Q: The target is a DsrE family protein from Pseudonocardia: MSSDRPVRVVVQHDTIDRDAVRAVTNLLRALPGARVRLVLHGPAVLTSRADLTELDDLPPEAEVVACRTALRDRGIDPADLRPDVGTVPSGVAEVVQLQHDGWSYLRV

The starting nanobody, numbered sequentially like the target, is: QVQLQESGGGLVQAGGSLRLSCAASGSEYKLFAMGWYRQAPGKEREFVAGILLRGRTDYADSVKGRFTISRDNDTVYLQMNSLKPEDTAVYYCAADEEAPYWESGALAYWGQGTQVTVSS

Co-folded model of the target and the binder:
């Protein structure tokens, strides 16, 4: 399977709001079939908690990961995360690695 | 320590169906990626199907339309329909806490494999 035809976008987000969901929604409307990964950094990892609603409307075809360093710094227990949020050891390393692998970068 | 345990392999006639299961245990975080690989005798291990936490699936061209991957938390399933003798292989469950490039086969965790044999 070749992935060189679809646009691939890594979206970096570090605030507690619904702006990333709005941006991903608009992006996928403009670029149907794009592959999108939302990377939550800093305070934004709070939105990965199951009891918060900021991510409720994230398009199902987008993937989302939270930075583990930021989760630990904020005392967020893995058991309290939304079941559909992945994690990476370092959010900044994830963003760098994806760009190295040819993903376009977008900060929201 | 993450462990993956496959089940559901066996002997089936061509045209038949099997359902493989793989249960993961020991992970501190949800496994972002889970999937299936297979290795026939004398061949390289090859990607079969993969699924991410939010339900995105990817399939090898050779199994599209016949196999369906699904997951429930850290348990992954592979429904194999319309089986052919060419599907005979050891099937390995694989998983990662990060999203993989499936074709690389560089996932962090692997099961021991389950034999699927499809007779003519």
């Amino acid at each position: 399977m070749s992935s060189d035809r679809p646009v691939r976008v890594v979206v970096q987000h570090d605030t507690i709001d619904r702006d990333a969901v709005r941006a991903v929604t608009n992006l996928l409307r403009a670029l149907p079939g794009a592959r999108v990964r939302l990377v939550l950094h800093g305070p934004a990892v709070l939105t990965s908690r199951a009891d918060l609603t900021e991510l409720d409307d994230l398009p199902p075809e987008a993937e989302v990961v939270a930075c583990r360093t930021a989760l630990r710094d904020r005392g967020i227990d893995p058991a309290d995360l939304r079941p559909d949020v992945g994690t990476v050891p370092s959010g900044v390393a994830e963003v760098v690695q994806l760009q190295h692998d040819g993903w376009s970068y977008l900060r929201v | 320590q993450v462990q993956l345990q496959e089940s559901g392999g066996g002997l089936v006639q061509a045209g038949g169906s099997l359902r493989l299961s793989c249960a993961a245990s020991g992970s501190e975080y949800k496994l972002f990626a889970m999937g299936w690989y297979r290795q026939a005798p004398g061949k390289e291990r090859e990607f079969v199907a993969g699924i991410l936490l939010r339900g995105r699936t990817d399939y090898a061209d050779s199994v599209k339309g016949r196999f369906t991957i699904s997951r429930d938390n850290d348990t992954v399933y592979l429904q194999m329909n319309s089986l052919k003798p060419e599907d005979t292989a050891v099937y390995y469950c694989a998983a990662d806490e990060e999203a993989p490039y499936w074709e690389s086969g560089a996932l962090a965790y692997w099961g021991q494999g389950t034999q699927v044999t499809v007779s003519s």

A: All structures and binding outcomes here are a computer model's predictions, not measurements.

Q: The first round makes L52V and L53V in the binder's CDR2, where the leucines rest against target E63 and D84, respectively. Does predicted binding rise?

A: No, it falls sharply, and the model finds no reliable binding position. Valine is shorter and branches nearer the backbone, so it may fit poorly at either site.

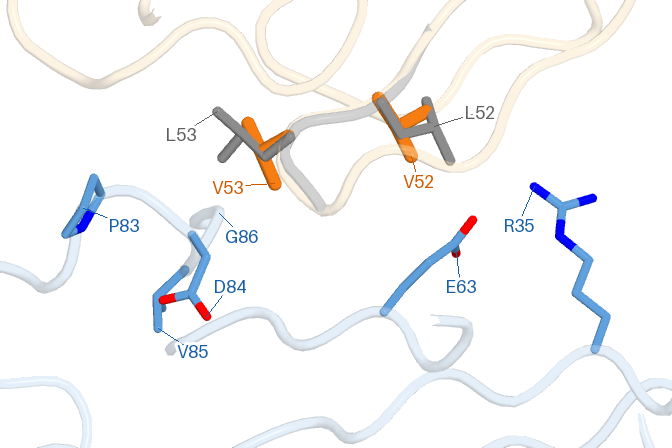
L52V and L53V near target E63 and D84, with old side chains gray, new ones orange and target residues blue. Here and below, any dashes link polar atoms that lie close in one sampled model; a bond that most other predictions lack is treated as absent in the text.

Q: Next are R56N in CDR2 and E98D and E103N in CDR3. R56 lies against target R35, E98 touches target P89 near the like-charged E94, and E103 has no steady partner. Is the binder likely to be stickier?

A: No, likely about the same. N56 hydrogen-bonds to target E63 and the backbone of P60 and E61, D98 forms a salt bridge with target R68, and N103 stays free. These favorable-looking contacts bring no clear gain.

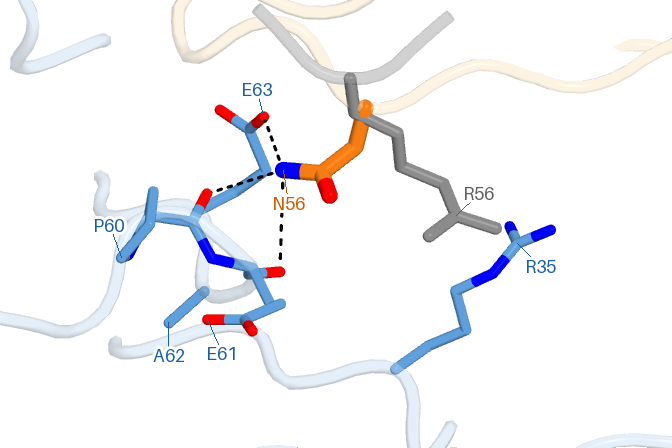
R56N beside target R35, P60, E61 and E63.

Q: Y29 in CDR1 sits against target R68, P78 and T87. Does Y29Q compromise binding relative to the parent, the best design so far?

A: Yes, severely in the prediction, which yields no trustworthy complex. Glutamine probably cannot replace the ring's broad, flat surface against the proline and arginine.

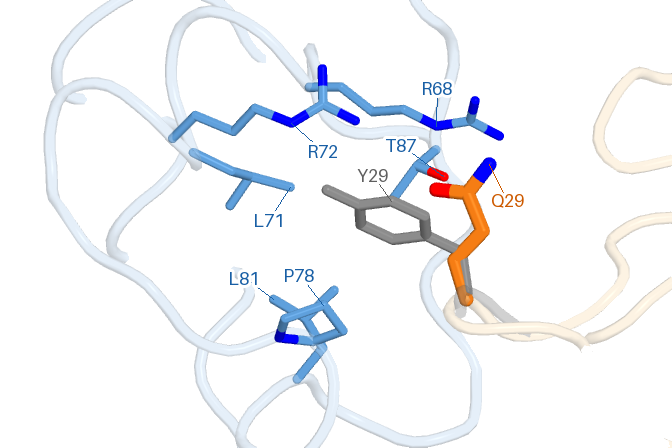
Y29Q laid onto the parent's pose, near target R68, P78 and T87.

Q: Y29T alters that same ring, alongside R54F in CDR2. R54 forms a salt bridge with target D84, touches E63 and hydrogen-bonds to the backbone of L58, P59 and A62. Any binding penalty?

A: Yes, a large predicted one, with no dependable placement. Threonine offers little surface, and phenylalanine has neither charge nor side-chain hydrogen-bond donors, so either could be responsible.

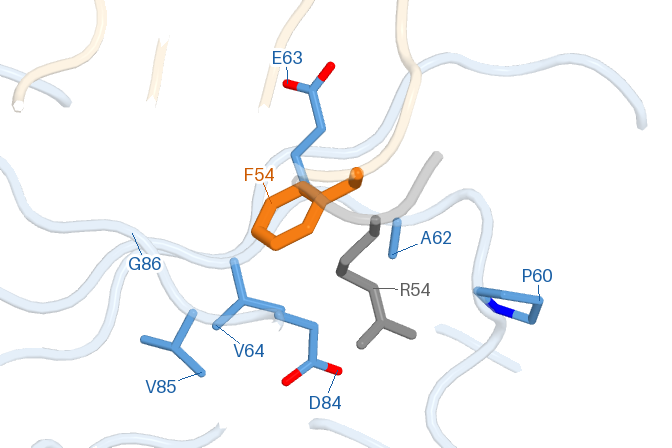
R54F near target A62, E63 and D84.

Q: K30 in CDR1 leans on target P83, and binder D58 in CDR2 grazes target R35. Does binding rise after K30T and D58N?

A: No, it is predicted to fall. T30 hardly reaches P83 and N58 has no steady partner. Binder F32 also loses target G86, although binder Y101 gains target D101. A shorter reach at 30 or the lost charge at 58 could account for it.

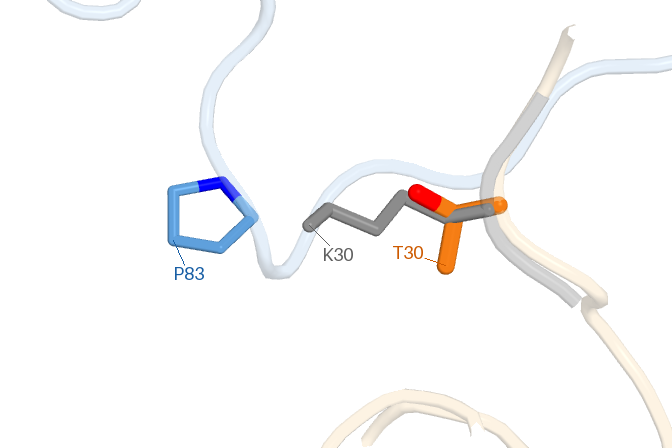
K30T beside target P83.

Q: Is L52I alone, at the leucine touching target E63, likely to make the binder stickier?

A: No, likely less sticky. Isoleucine still touches E63, so the contacts offer no explanation. Since the two are isomers, shape probably matters here.

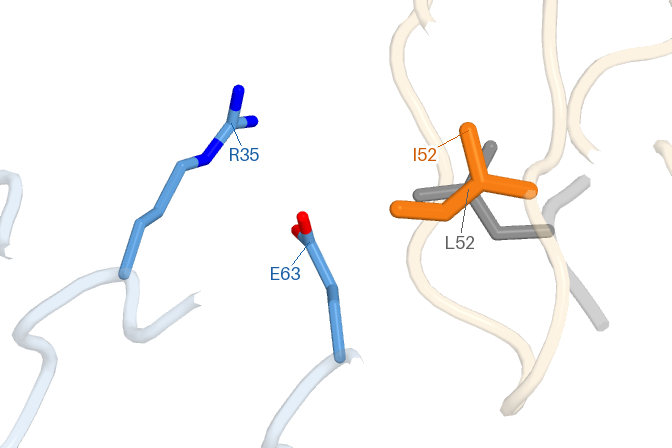
L52I near target R35 and E63.

Q: F32 in CDR1 covers target R37, E63, V65 and G86, while binder D58 only brushes target R35. Do F32K and D58Y compromise binding?

A: Yes, heavily, with no convincing complex predicted. Lysine may cover this patch poorly and be repelled by R37, though the bulky tyrosine could also contribute.

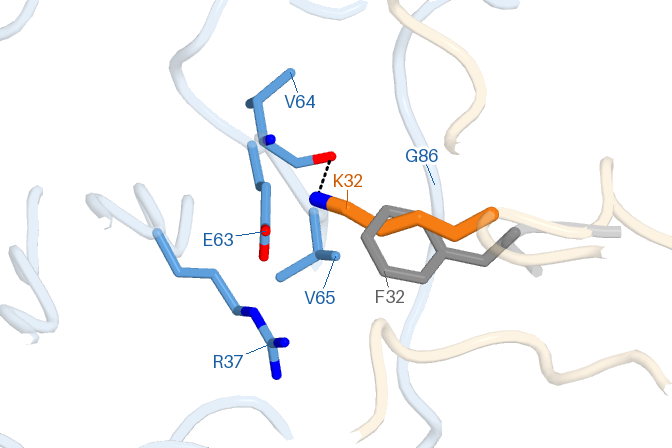
F32K among target R37, E63, V65 and G86.

Q: R54 holds target D84 and the nearby loop backbone, and E97 in CDR3 forms a salt bridge with target R68. Any penalty from R54K and E97R?

A: Yes, a large one in the model, which cannot place the binder with confidence. Lysine keeps the charge but lacks arginine's forked hydrogen-bonding head, while R97 would face another positive charge. Their effects cannot be separated.

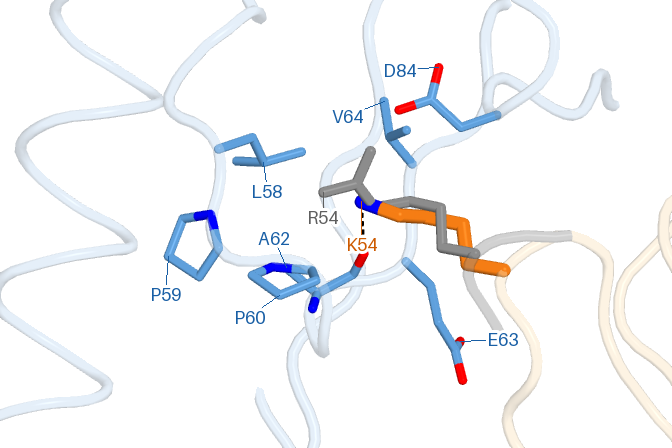
R54K near target L58, P59, A62 and D84.

Q: Does binding rise after Y29W, at the ring lying on target R68, P78 and T87?

A: Yes, it is predicted to rise, and this becomes the parent. Tryptophan keeps those partners and reaches target L71 and L81. The added nonpolar contact seems to outweigh looser packing of binder E28 on P78 and binder E97 on R68.

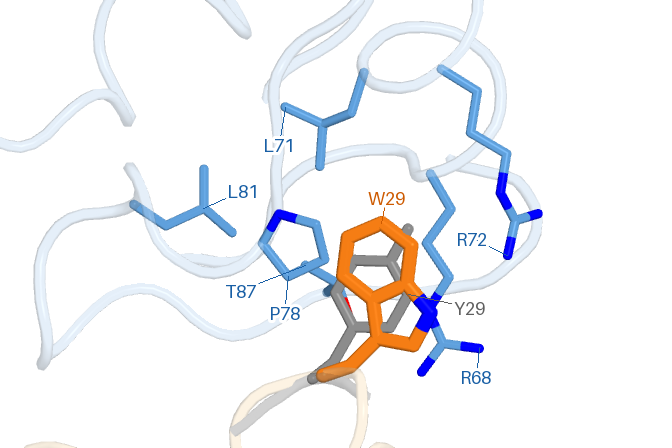
Y29W among target R68, L71, P78, L81 and T87.

Q: Now W29Y alters that tryptophan, and L52T replaces the leucine against target E63. Is the binder likely to be stickier?

A: No, likely far less sticky. Y29 gives up target L71 and L81, while T52 touches and hydrogen-bonds to E63. The reversal may cost something, but threonine also branches early, like the valine and isoleucine tried there, and may fit badly.

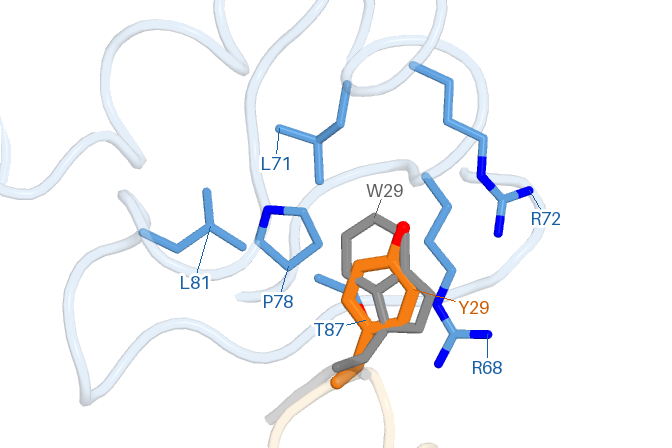
W29Y near target R68, L71, P78 and L81.

Q: K30 touches target P83, and L52 touches target E63. Do K30R and L52S compromise binding?

A: Yes, predicted binding weakens. R30 keeps P83 and hydrogen-bonds to the backbone of target L81 and R82. S52 trades packing on E63 for a hydrogen bond, and binder F32 loses target G86. Given the earlier results at 52, losing leucine is the likelier cause.

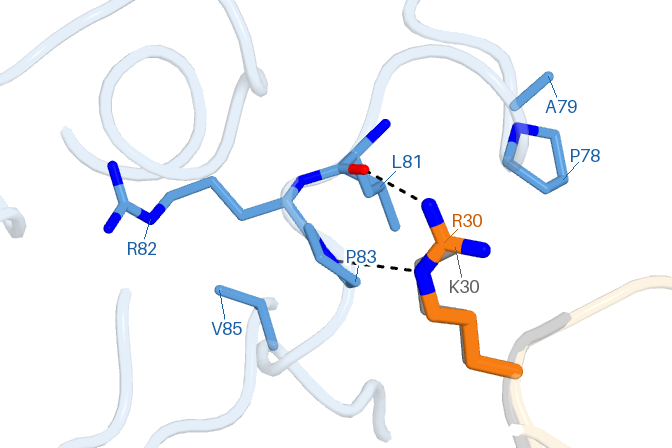
K30R beside target L81, R82 and P83.

Q: E28 in CDR1 now skims target R72 and P78, F32 covers target R37, E63, V65 and G86, and A99 in CDR3 just reaches R37. Any penalty from E28L, F32Y and A99I?

A: None; it's a predicted bonus, and all three carry forward. L28 settles on P78, Y32 hydrogen-bonds to target E63 and the V64 backbone, and I99 lies against R37 and E63. Binder Y101 also bonds to target W103. Fuller packing and added polar contacts could both help, but no single change can be credited.

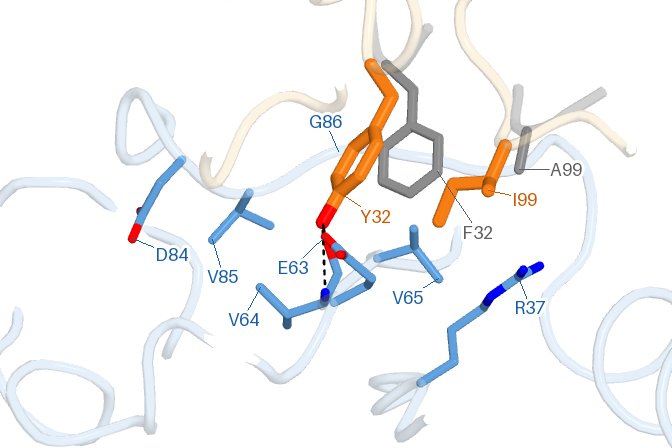
F32Y and A99I near target R37, E63, V64 and V65.

Q: L28 rests on target P78, and R54 still grips target D84 and the loop backbone. Does binding rise after L28V and R54S?

A: No, predicted binding drops steeply, leaving no reliable complex. Serine is uncharged and too short to span arginine's partners, making it the stronger suspect.

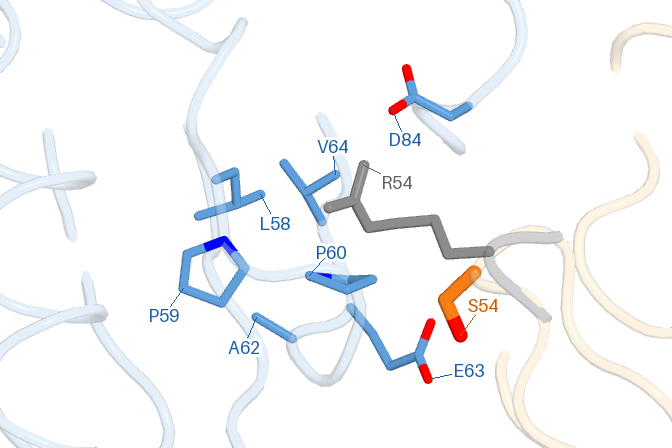
R54S laid onto the parent's pose, near target L58, P59, A62 and D84.

Q: K30 meets target P83, and L53 lies on target D84 and V85. Are K30Y and L53I likely to make the binder stickier?

A: No, likely much less sticky, and its position becomes uncertain. A rigid ring may crowd the target loop, or isoleucine's early branch may fit poorly at 53, as valine's may have.

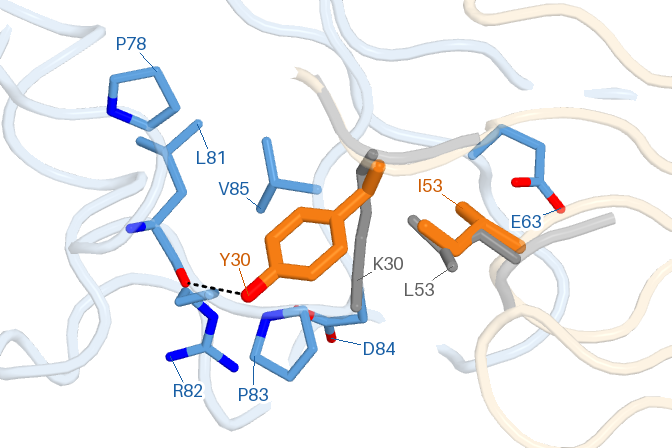
K30Y and L53I beside target P83, D84 and V85.

Q: Y32 hydrogen-bonds to target E63 and V64, E98 touches target P89, and I99 meets target R37 and E63. Do Y32F, E98F and I99M compromise binding?

A: Yes, greatly, in the model. F98 spreads across target R68, T87, V88 and P89, but F32 lacks the hydrogen bonds, M99 loses E63, and binder Y101 leaves target D101 and W103. The new packing apparently cannot offset those losses.

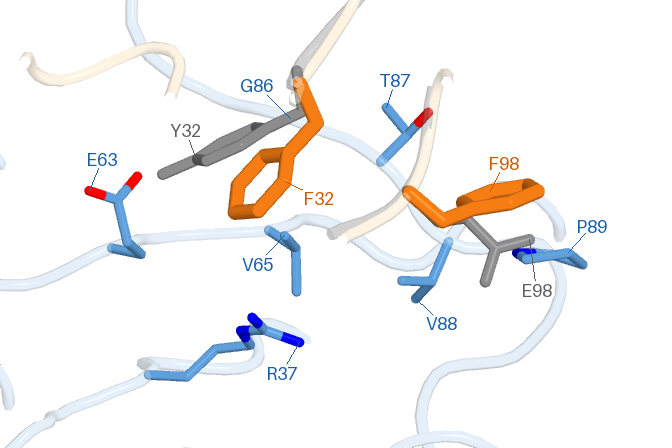
Y32F and E98F near target E63, V65, T87 and P89.

Q: W29 touches target R68, L71, P78 and T87, and K30 touches target P83. Any penalty from W29Y with K30R?

A: None; predicted binding improves, giving a new parent. Y29 loses L71, but R30 keeps P83 and hydrogen-bonds to the backbone of target L81 and P83, which may more than compensate. Both changes previously fared poorly when paired with a replacement of L52, casting further suspicion on those replacements.

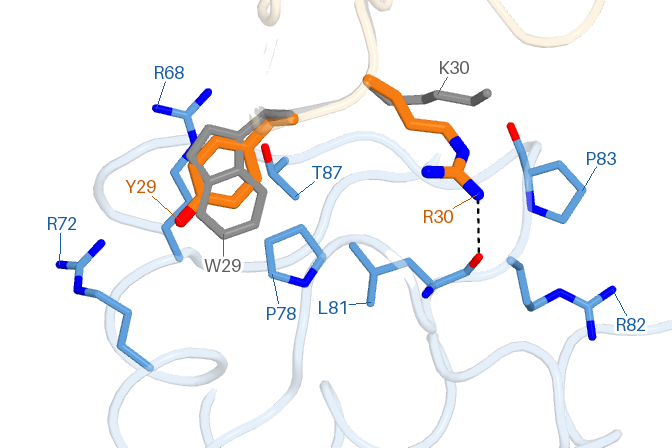
W29Y and K30R near target R68, P78, L81 and P83.

Q: L28 lies on target P78, while Y32 bonds to target E63 and V64 and covers V65 and G86. Does binding rise after L28E and Y32H?

A: Yes, it rises in the prediction, and both are kept. E28 only grazes P78, and H32 retains G86 and the E63 hydrogen bond. Binder R54 regains contact with E63, while binder L53 loses target V85. A smaller polar ring may suit this spot, but the contacts do not clearly explain the gain.

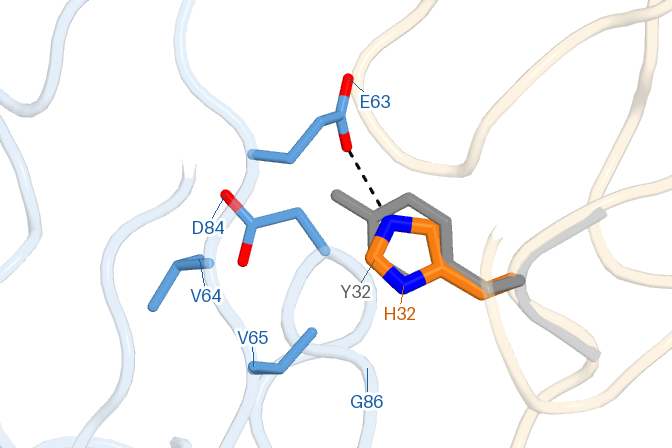
Y32H near target E63, V65 and G86.

Q: R54 binds target D84 and the loop backbone, and R56 sits against target R35. Are R54Y and R56D likely to make the binder stickier?

A: No, likely far less sticky, with no credible complex. Tyrosine cannot reproduce arginine's salt bridge, and aspartate might be repelled by target E61 and E63.

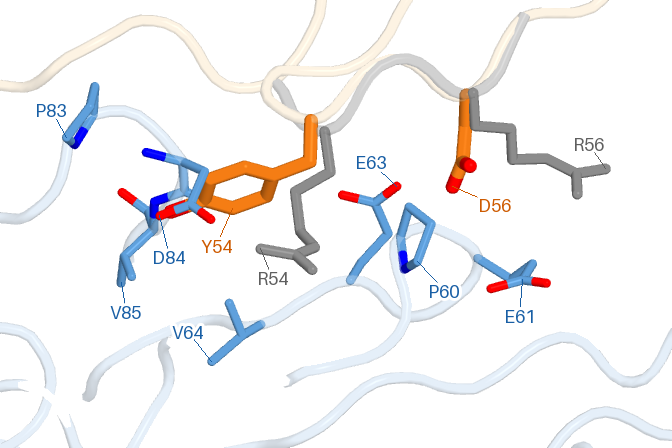
R54Y and R56D laid onto the parent's pose, near target E61, E63 and D84.

Q: Does R56N alone, at the arginine beside target R35, compromise binding?

A: No, it roughly matches the parent in the prediction, and the parent stays. N56 again hydrogen-bonds to target E63 and the backbone of P60 and E61. These exposed bonds may simply replace bonds to water.

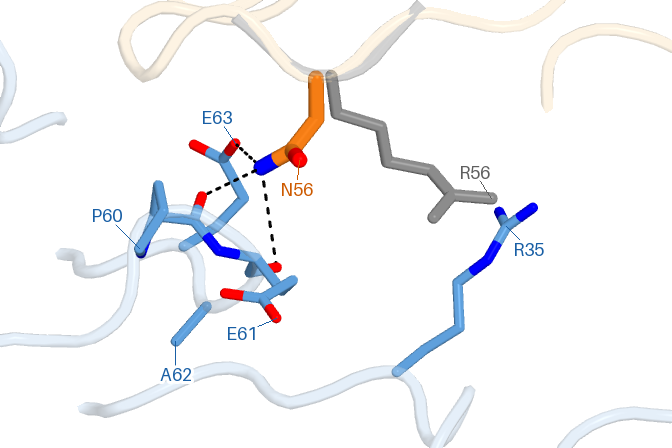
R56N near target R35, P60, E61 and E63.

Q: Which design is best overall?

A: The one carrying K30R, F32H and A99I relative to the start. It has a confidently modelled interface and is predicted to bind far better than the starting nanobody.

Its sequence is: QVQLQESGGGLVQAGGSLRLSCAASGSEYRLHAMGWYRQAPGKEREFVAGILLRGRTDYADSVKGRFTISRDNDTVYLQMNSLKPEDTAVYYCAADEEIPYWESGALAYWGQGTQVTVSS

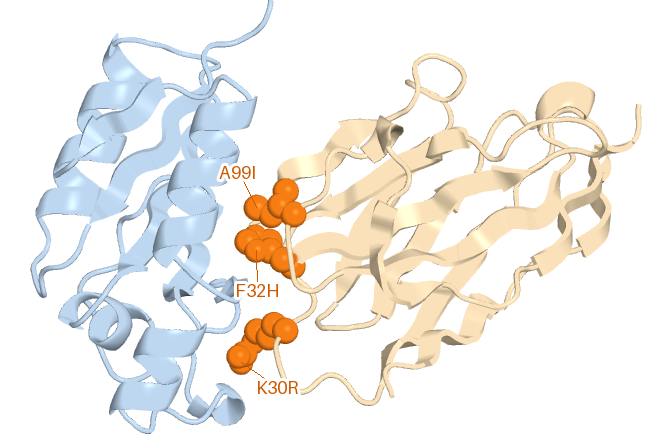
The final complex, with the target pale blue, the binder pale orange and side chains that differ from the start as orange spheres.

Q: What does this target want from a binder?

A: In CDR1, the predictions favor tyrosine or tryptophan at 29 against target R68, P78 and T87, and arginine at 30 reaching the backbone around target L81. At 32 they favor a ring that can hydrogen-bond to target E63.

In CDR2, they favor leucines at 52 and 53, and arginine at 54 to engage target D84 and the backbone of L58, P59 and A62. Position 56 accepts arginine or asparagine. In CDR3, the best design has I99 against target R37 and E63, and Y101 bonding to target D101 and W103. The evidence for 30, 32, 53, 54 and 99 comes only from combined changes.

The predictions argue against removing the ring at 29 or 32, replacing R54 even with lysine, or using shorter or early-branching side chains at 52 and 53. Extra hydrogen bonds alone do not guarantee better predicted binding.